Student: The target is a RelE-family toxin from a Campylobacterales toxin-antitoxin system: MSYEVNVVDEFKKDVKKLFKKYKSIKGDILELIEVLEEDYSVGIHLGNDLYKIRVKNSDVGGKSGGYRVIYYTKLSNNSVYLLTIYSKTQKENIDVKILQPIIDKLNKVVDGEG

The starting antibody Fv, numbered sequentially along each chain, is: VH: QVQLKQSDAELVKPGASVKISCKASGYDFDLFQMHWVKQKPEQGLDWIGYIPVYLQLPKYNEKFKDKVTLTADKSSSTASMHLNSLTSEDSAVYFCKRRGPKNSYWGQGTTLTVSS VL: DILMTQSHKFMSTSVGDRVSITCKASQDIRDYLAWYQQKPGRSPKVLIYSDNSRATGVPDRFTGSGSGTDFTLTISNVQSEDLTDYFCQQSISKSLTFGVGTKLELK

Computed backbone of the complex, before any changes:
Amino acid sequence: MSYEVNVVDEFKKDVKKLFKKYKSIKGDILELIEVLEEDYSVGIHLGNDLYKIRVKNSDVGGKSGGYRVIYYTKLSNNSVYLLTIYSKTQKENIDVKILQPIIDKLNKVVDGEG
Amino acid sequence: QVQLKQSDAELVKPGASVKISCKASGYDFDLFQMHWVKQKPEQGLDWIGYIPVYLQLPKYNEKFKDKVTLTADKSSSTASMHLNSLTSEDSAVYFCKRRGPKNSYWGQGTTLTVSS
Amino acid sequence: DILMTQSHKFMSTSVGDRVSITCKASQDIRDYLAWYQQKPGRSPKVLIYSDNSRATGVPDRFTGSGSGTDFTLTISNVQSEDLTDYFCQQSISKSLTFGVGTKLELK
């Protein structure tokens, strides 16, 4: 099963910030995208079509590295949208309510095209 | 309004190369991916591949991987397809398309004629 | 690749008739099936997505049905503008594939 994996502006901003420290981040995101294109459900379901997944950080050795990515699934468009990425050491939990404005903006665009 | 406007028809000689362009408007160009499709009258539609505009990481149908190069330029909101080493088998109408929730958005098509 | 087969390249009908165009997938594609209409010299226009959902502005006389591997586009009360080409497409795989099309002609 194949889904189109897209990224929102907020995700792009997160990547730009992390790239300053972690130069291999785009390669790590590429691996994530290939996984999600085949199976969007591999992450932890957070409700409301949101998922969280752990992504390796190729620039960090050992057990302390890794990113978290929150992504949104849109079945009506067979699409996955990467909403945010953050370093595991910076955050333990994310309040999904802060993502709602991103989801609302995205759905205005996607649904408004219908 | 989402619109995809393709470059004009091309008449080229065998062995040459050509670039077909697709200018997008009415949406955030790098939020979506751009697909390309080949159509010959008697053979129907062939999917060529797509390019995720943000990551610049094109994916190709194996049948076209040595024929086609896909690119995207965010500053001009233009996706492009470069075809090399043209033969008469490359004569077709080529479309760019983008996925939509209840519709697909298609360019108007670019006719390529490869003739000696 | 998933092969999409439309068994009839041509079908003859009359205005006002009911016609059914079939499409068979080489493997289970669930409901990830779309139908396109294409008039000569024009780009394809989606009629049906997700097996049986009409795209915006598509008349009620167009109905999609089926699931898994066997799909049907039914046109009730055929109009003269419907006498054109119809393609199916699967989207379960990122390697999209299309049927070769069925041309609907005046009897």
């Amino acid at each position: 099963m194949s889904y189109e994996v897209n990224v929102v502006d907020e995700f792009k901003k997160d990547v730009k910030k992390l790239f300053k420290k972690y130069k291999s981040i785009k390669g790590d995101i590429l691996e994530l995208i290939e996984v999600l294109e085949e199976d969007y459900s591999v992450g932890i379901h957070l409700g409301n079509d949101l998922y969280k997944i752990r992504v390796k950080n190729s620039d960090v050795g050992g057990k302390s590295g890794g990113y978290r990515v929150i992504y949104y699934t849109k079945l009506s468009n067979n699409s996955v949208y990467l909403l945010t990425i953050y370093s595991k050491t910076q955050k333990e939990n994310i309040d999904v309510k802060i993502l709602q404005p991103i989801i609302d903006k995205l759905n205005k665009v996607v649904d408004g095209e219908g | 309004q989402v619109q995809l406007k393709q470059s004009d028809a091309e008449l080229v000689k065998p062995g040459a190369s050509v670039k077909i362009s697709c200018k997008a408007s009415g949406y955030d160009f790098d939020l979506f991916q751009m697909h390309w499709v080949k159509q010959k009258p008697e053979q129907g539609l062939d999917w060529i591949g797509y390019i995720p505009v943000y990551l610049q990481l094109p994916k190709y149908n194996e049948k076209f991987k040595d024929k086609v190069t896909l690119t995207a330029d965010k500053s001009s909101s233009t996706a492009s397809m470069h075809l090399n080493s043209l033969t008469s088998e490359d004569s077709a109408v080529y479309f760019c398309k983008r996925r939509g929730p209840k519709n697909s958005y298609w360019g108007q098509g670019t006719t390529l004629t490869v003739s000696s | 690749d998933i092969l999409m087969t439309q068994s009839h390249k041509f079908m003859s009908t009359s205005v006002g008739d009911r016609v059914s165009i079939t499409c068979k997938a080489s493997q289970d594609i669930r409901d990830y099936l779309a139908w396109y209409q294409q008039k000569p010299g024009r780009s394809p226009k989606v009629l049906i997505y997700s097996d049986n959902s009409r795209a915006t502005g598509v008349p009620d006389r167009f109905t999609g049905s089926g699931s898994g591997t066997d799909f049907t586009l039914t046109i009730s009360n055929v109009q003269s503008e419907d006498l054109t080409d119809y393609f199916c497409q699967q989207s379960i795989s990122k390697s999209l594939t299309f049927g070769v099309g069925t041309k609907l002609e005046l009897k």

Tutor: Every structure and every shift in binding here is a prediction, not a measurement.

Student: What does VH L55E+L57S do to target engagement?

Tutor: It probably weakens it greatly. VH L55 rests against target I33 and VH L57 against target L30, while the variant cannot be placed reliably. These nonpolar helix residues likely make poor partners for glutamate and serine, though the two effects can't be separated.

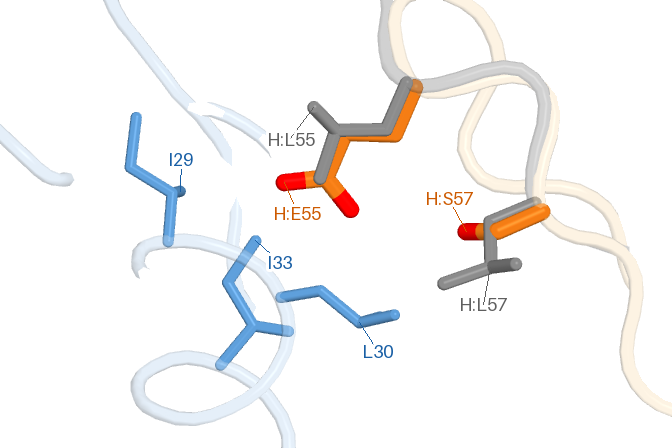
VH L55E+L57S overlaid on the earlier pose near target I29, L30 and I33, with old side chains gray, new ones orange and target residues blue. Dashes in these pictures mark polar contacts in a single prediction; the discussion ignores those that don't recur across predictions.

Student: Does VH Y54D+Y105F gain affinity?

Tutor: No, predicted affinity falls sharply. In the reference, our best design so far, VH Y54 lies against target V7 and K12, and VH Y105 hydrogen-bonds to the target E113 backbone. The variant has no dependable pose, and losing either the ring at 54 or the hydroxyl at 105 could be responsible.

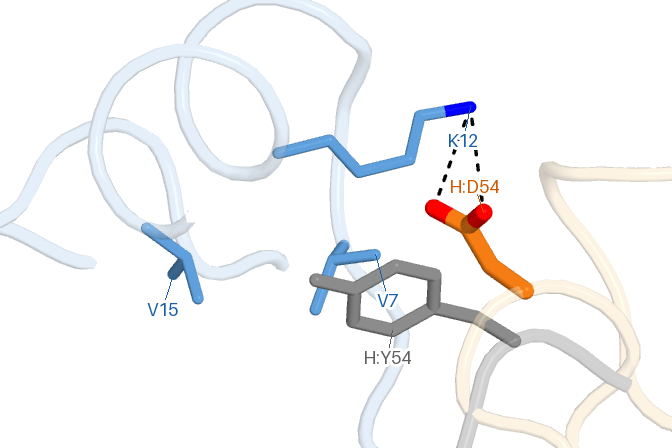
VH Y54D with target V7, K12 and V15.

Student: Does VL R30K bind less well than the reference?

Tutor: No, it is predicted to bind about as well. Either positive side chain only grazes target M1, so arginine stays.

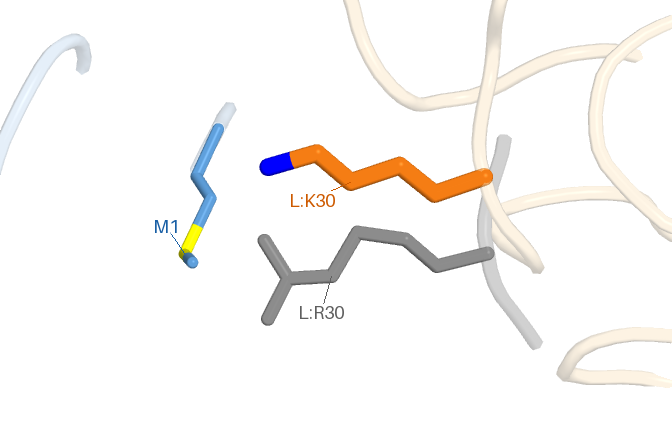
VL R30K with target M1.

Student: Is VL S91I better, worse or the same?

Tutor: About the same, by prediction. Serine brushes target S2 and N78, and isoleucine only N78. The added bulk seems to find little to grip and isn't kept.

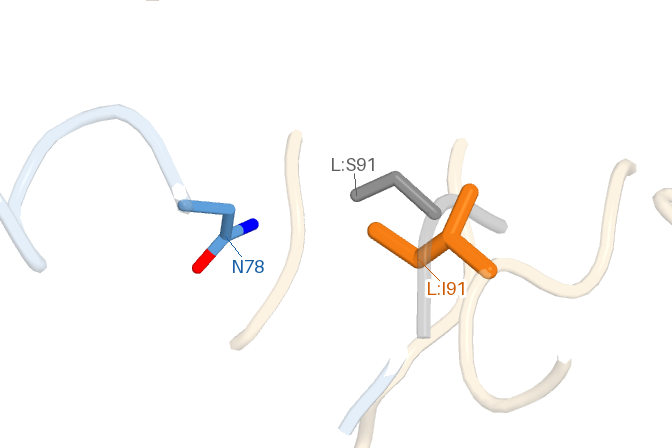
VL S91I with target N78.

Student: Does VH Y54D + VL S91D retain, exceed or fall short of the reference's binding?

Tutor: It is expected to fall far short, with no trustworthy pose to inspect. Both variants containing VH Y54D fare badly, which casts suspicion on removing the ring from target V7 and K12.

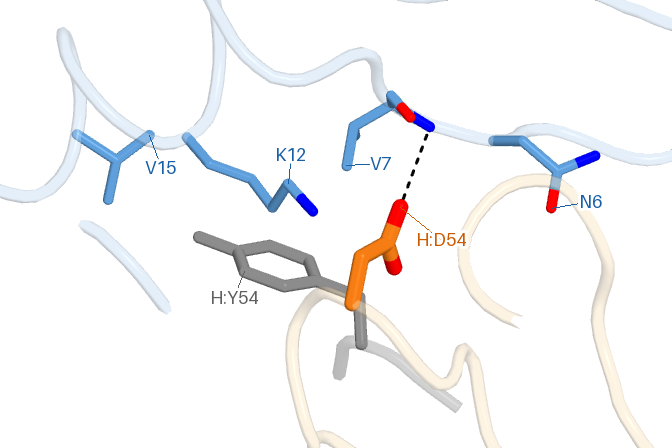
VH Y54D with target N6, V7, K12 and V15.

Student: How does VL S91D alone stack up?

Tutor: Far ahead in predicted binding, and it becomes the reference. Where serine hardly reached the target, aspartate sits against M1 and hydrogen-bonds to S2 through both backbone and side chain. A hydrogen-bond acceptor apparently suits the target's N-terminus better than isoleucine does. This also points to VH Y54D as the previous variant's problem.

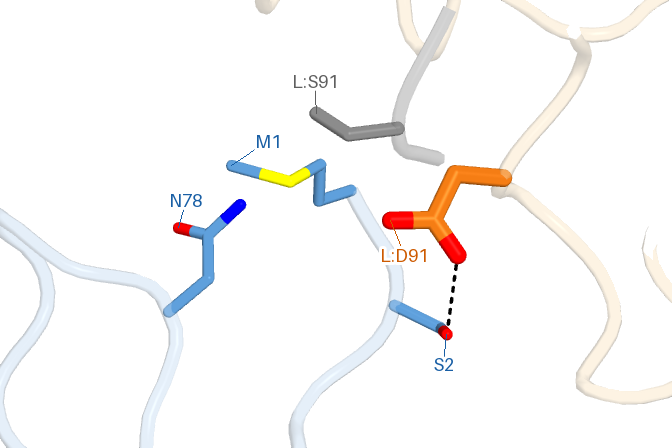
VL S91D with target M1, S2 and N78.

Student: What follows for engagement from VH F32L + VL K94N?

Tutor: Probably much weaker engagement. VH F32 contacts target N6, and VL K94 forms a salt bridge with target E37, which neutral asparagine cannot do. With no reliable structure for the pair, neither change can be singled out.

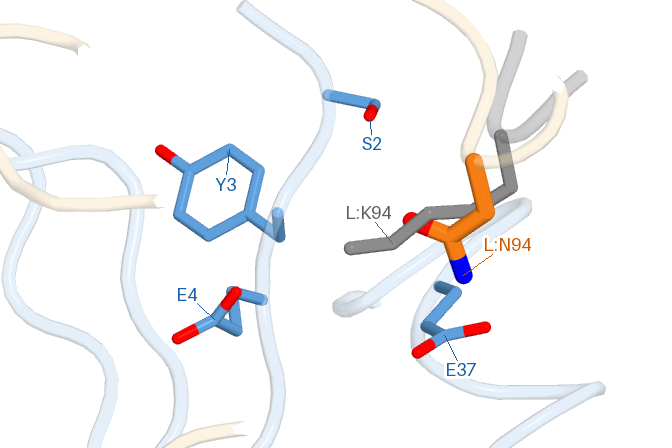
VL K94N overlaid on the earlier pose near target S2, Y3, E4 and E37.

Student: Is VH L55F a gain-of-affinity change?

Tutor: No, computed affinity drops steeply. Leucine nestles against target K26, I29, L30 and I33. Phenylalanine trades K26 for V7, while VH L31 loses its backbone hydrogen bond to target V7. The larger ring may disturb the neighboring loop's fit in this setting.

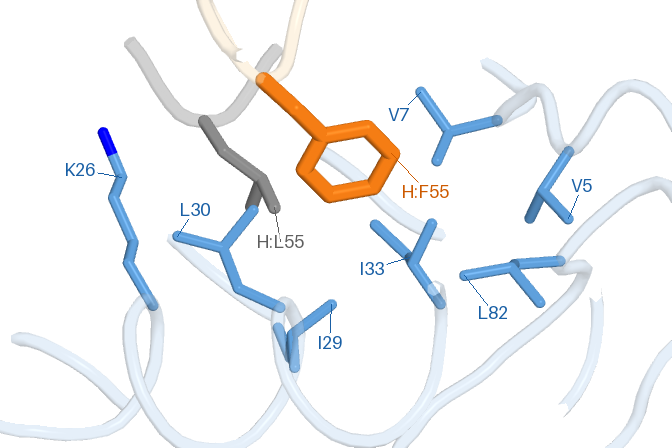
VH L55F with target V7, K26, I29, L30 and I33.

Student: Does VH L31G+Y105G bind less well?

Tutor: Yes, far less well in the model. Glycine at VH 31 keeps the backbone bond to target V7 but gives up leucine's packing against V7, V8, D9 and K12. VH 105 loses only a faint touch on target E113. The missing leucine is the likelier cause, though it isn't isolated.

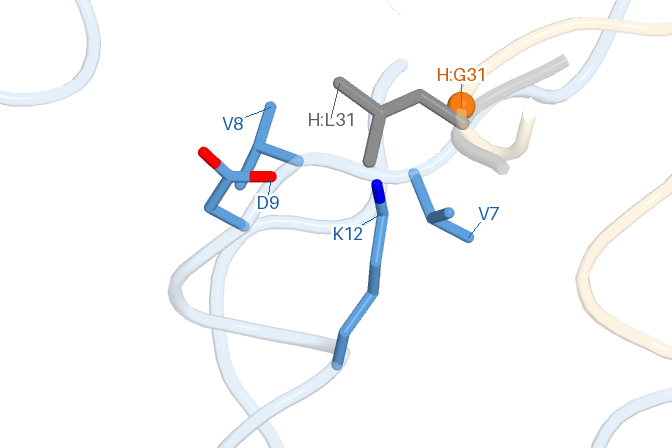
VH L31G with target V7, V8, D9 and K12.

Student: Is VH Y54I+R99Y better, worse or the same?

Tutor: Much worse, by prediction. VH Y54 hydrogen-bonds to the target backbone at V5, and VH R99 at S2 and N78. Both replacements still touch the target but lose those bonds, suggesting that packing alone is a poor substitute.

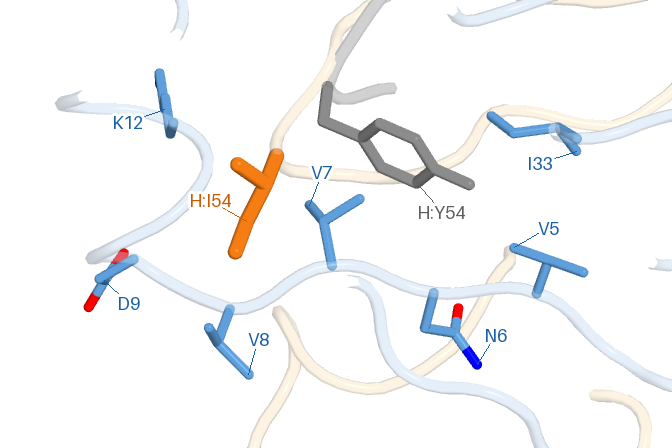
VH Y54I with target V5 through D9, K12 and I33.

Student: Does VH L55F+G100L retain, exceed or fall short of the reference's binding?

Tutor: It is predicted to exceed it, and both changes join VL S91D in the reference. VH F55 again contacts target V7, I29, L30 and I33. VH L100 reaches target E4 and S79, where glycine had no stable contact, and the pose shifts. Since L55F alone does badly, G100L makes the difference here, perhaps by filling empty space. Whether it needs F55 is unknown.

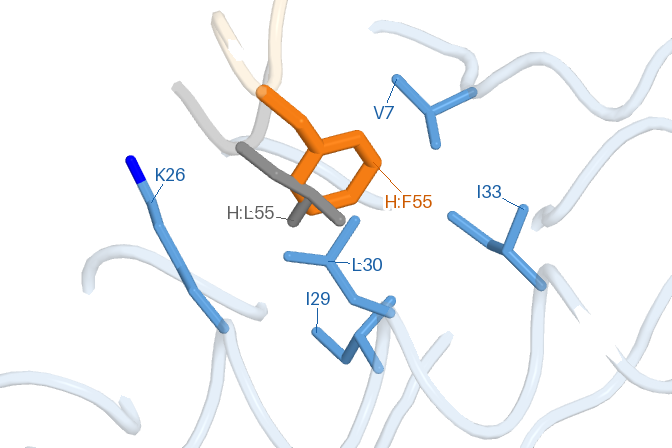
VH L55F with target V7, K26, I29, L30 and I33.

Student: What does VH L31M + VL I92Y mean for engagement?

Tutor: Probably little change, so neither is kept. Methionine meets target Y81 as leucine does. VL 92 still lies against target M1 and bonds to S2 backbone to backbone, which may explain its tolerance for another large side chain.

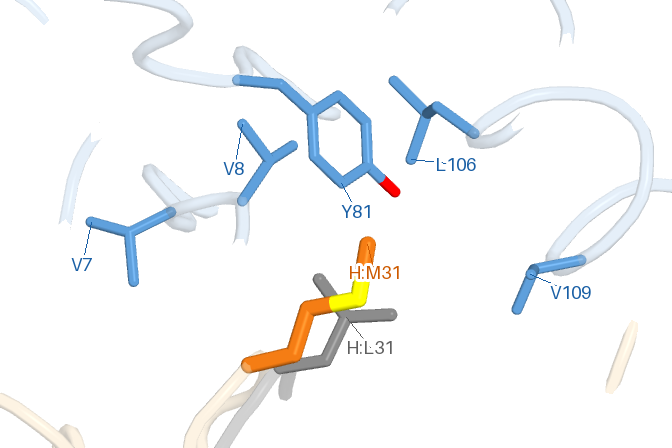
VH L31M with target V7, V8, Y81, L106 and V109.

Student: Does VH R99N raise affinity?

Tutor: No, predicted affinity is much lower. Arginine hydrogen-bonds to the target S2 backbone, whereas asparagine, presumably too short, merely skims target E4. Nearby, VH L100 loses target S79 and VH N103 loses its bond to target N77.

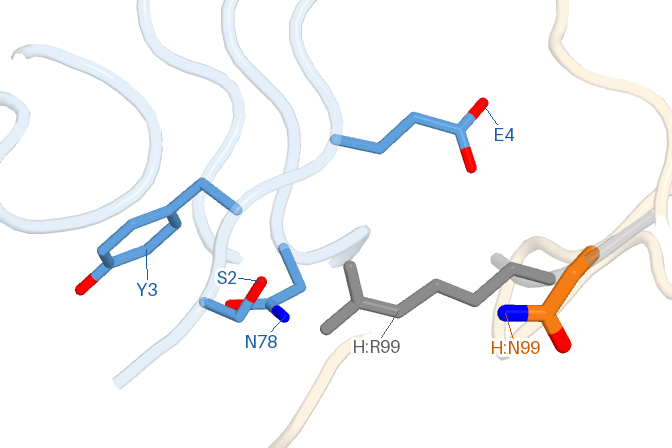
VH R99N with target S2, Y3, E4 and N78.

Student: Does VH D30E+Y54F bind less well than the reference?

Tutor: Yes, modelled binding is far weaker. Either acid at VH 30 forms a salt bridge with target K12. Phenylalanine at VH 54 keeps target V7 and K12 but loses K26. This pair alone can't assign the blame.

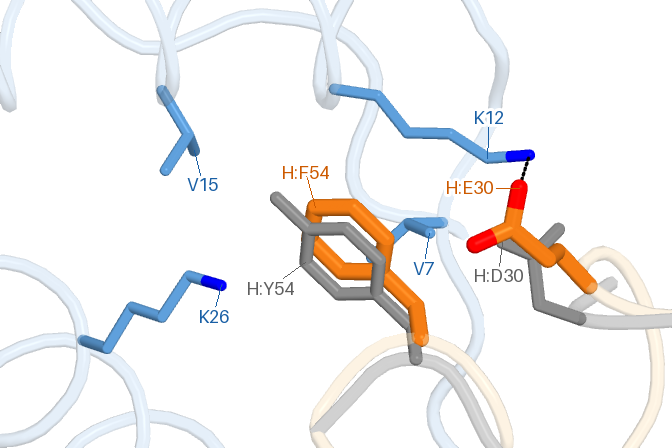
VH D30E+Y54F with target V7, K12, V15 and K26.

Student: Is VL S93K better, worse or the same?

Tutor: Much the same in the prediction. Serine brushes target S2, and lysine brushes M1 and S2 without finding a charged partner. Serine stays.

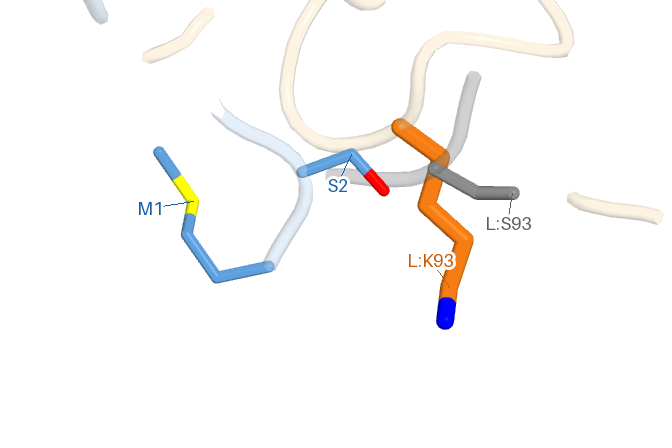
VL S93K with target M1 and S2.

Student: Does VH Y54F alone retain, exceed or fall short of the reference's binding?

Tutor: Its computed binding falls far short, so removing the hydroxyl is costly even without D30E. The ring exchanges target K26 for V15, and VH L100 loses target E4 and S79. The hydroxyl shows no hydrogen bond to the target in this reference, so the contacts don't fully explain the drop.

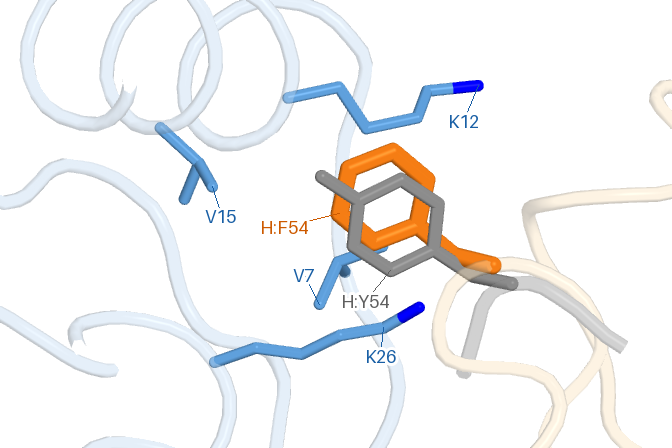
VH Y54F with target V7, K12, V15 and K26.

Student: How does VH N103I stack up?

Tutor: Far behind on predicted binding. Asparagine hydrogen-bonds to target N77, E113 and the V110 backbone. Isoleucine leans on target E113 and G114, but its nonpolar side chain cannot replace those bonds, which likely explains the loss.

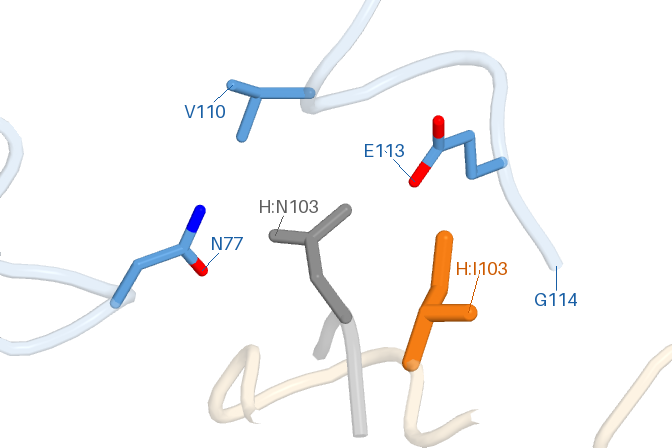
VH N103I with target N77, V110, E113 and G114.

Student: What is the consequence of VL L96F for engagement?

Tutor: Probably none to speak of. Leucine has no consistent target contact, and phenylalanine reaches target S2 without evident benefit, so leucine stays.

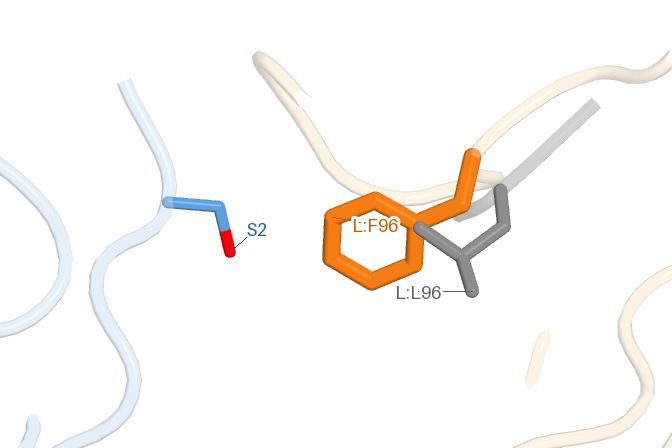
VL L96F with target S2.

Student: Which design comes out best overall?

Tutor: The one carrying VL S91D and VH L55F+G100L, predicted to bind far better than the start, with a confidently modelled interface: VH: QVQLKQSDAELVKPGASVKISCKASGYDFDLFQMHWVKQKPEQGLDWIGYIPVYFQLPKYNEKFKDKVTLTADKSSSTASMHLNSLTSEDSAVYFCKRRLPKNSYWGQGTTLTVSS VL: DILMTQSHKFMSTSVGDRVSITCKASQDIRDYLAWYQQKPGRSPKVLIYSDNSRATGVPDRFTGSGSGTDFTLTISNVQSEDLTDYFCQQDISKSLTFGVGTKLELK

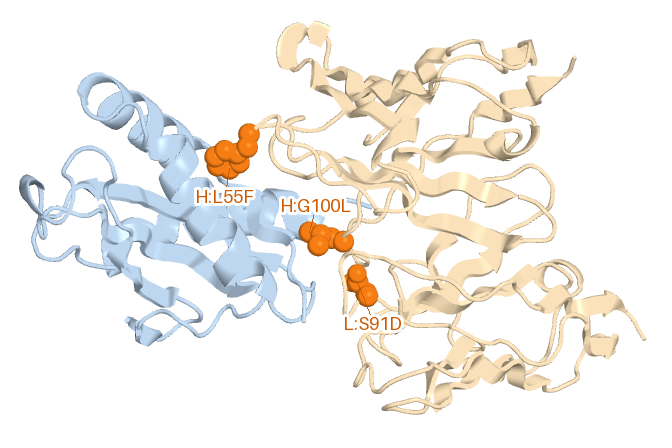
The final complex, target pale blue and binder pale orange, with the VH L55F, VH G100L and VL S91D side chains as orange spheres.

Student: What does this target want from a binder?

Tutor: The predictions favor nonpolar side chains at VH 55 and 57 against the target helix bearing L30 and I33, and leucine at VH 100 against target E4 and S79. Phenylalanine at VH 55 is favored only alongside that leucine. They also favor particular polar groups: aspartate at VL 91 near target S2 and N78, arginine at VH 99 reaching the S2 backbone, asparagine at VH 103 linking target N77, V110 and E113, and tyrosine at VH 54 beside target V7 and K12. Salt bridges to target K12, E34, E37 and E113 complete the modelled interface, though their individual worth is untested.

There appears to be some freedom at VL 30, 92, 93 and 96, and for methionine at VH 31. The predictions argue against replacing VH Y54, even with phenylalanine, shortening VH R99 or making VH N103 nonpolar. On the less direct evidence of paired changes, they also disfavor polar residues at VH 55 and 57, glycine at VH 31, and shrinking VH F32 while neutralizing VL K94.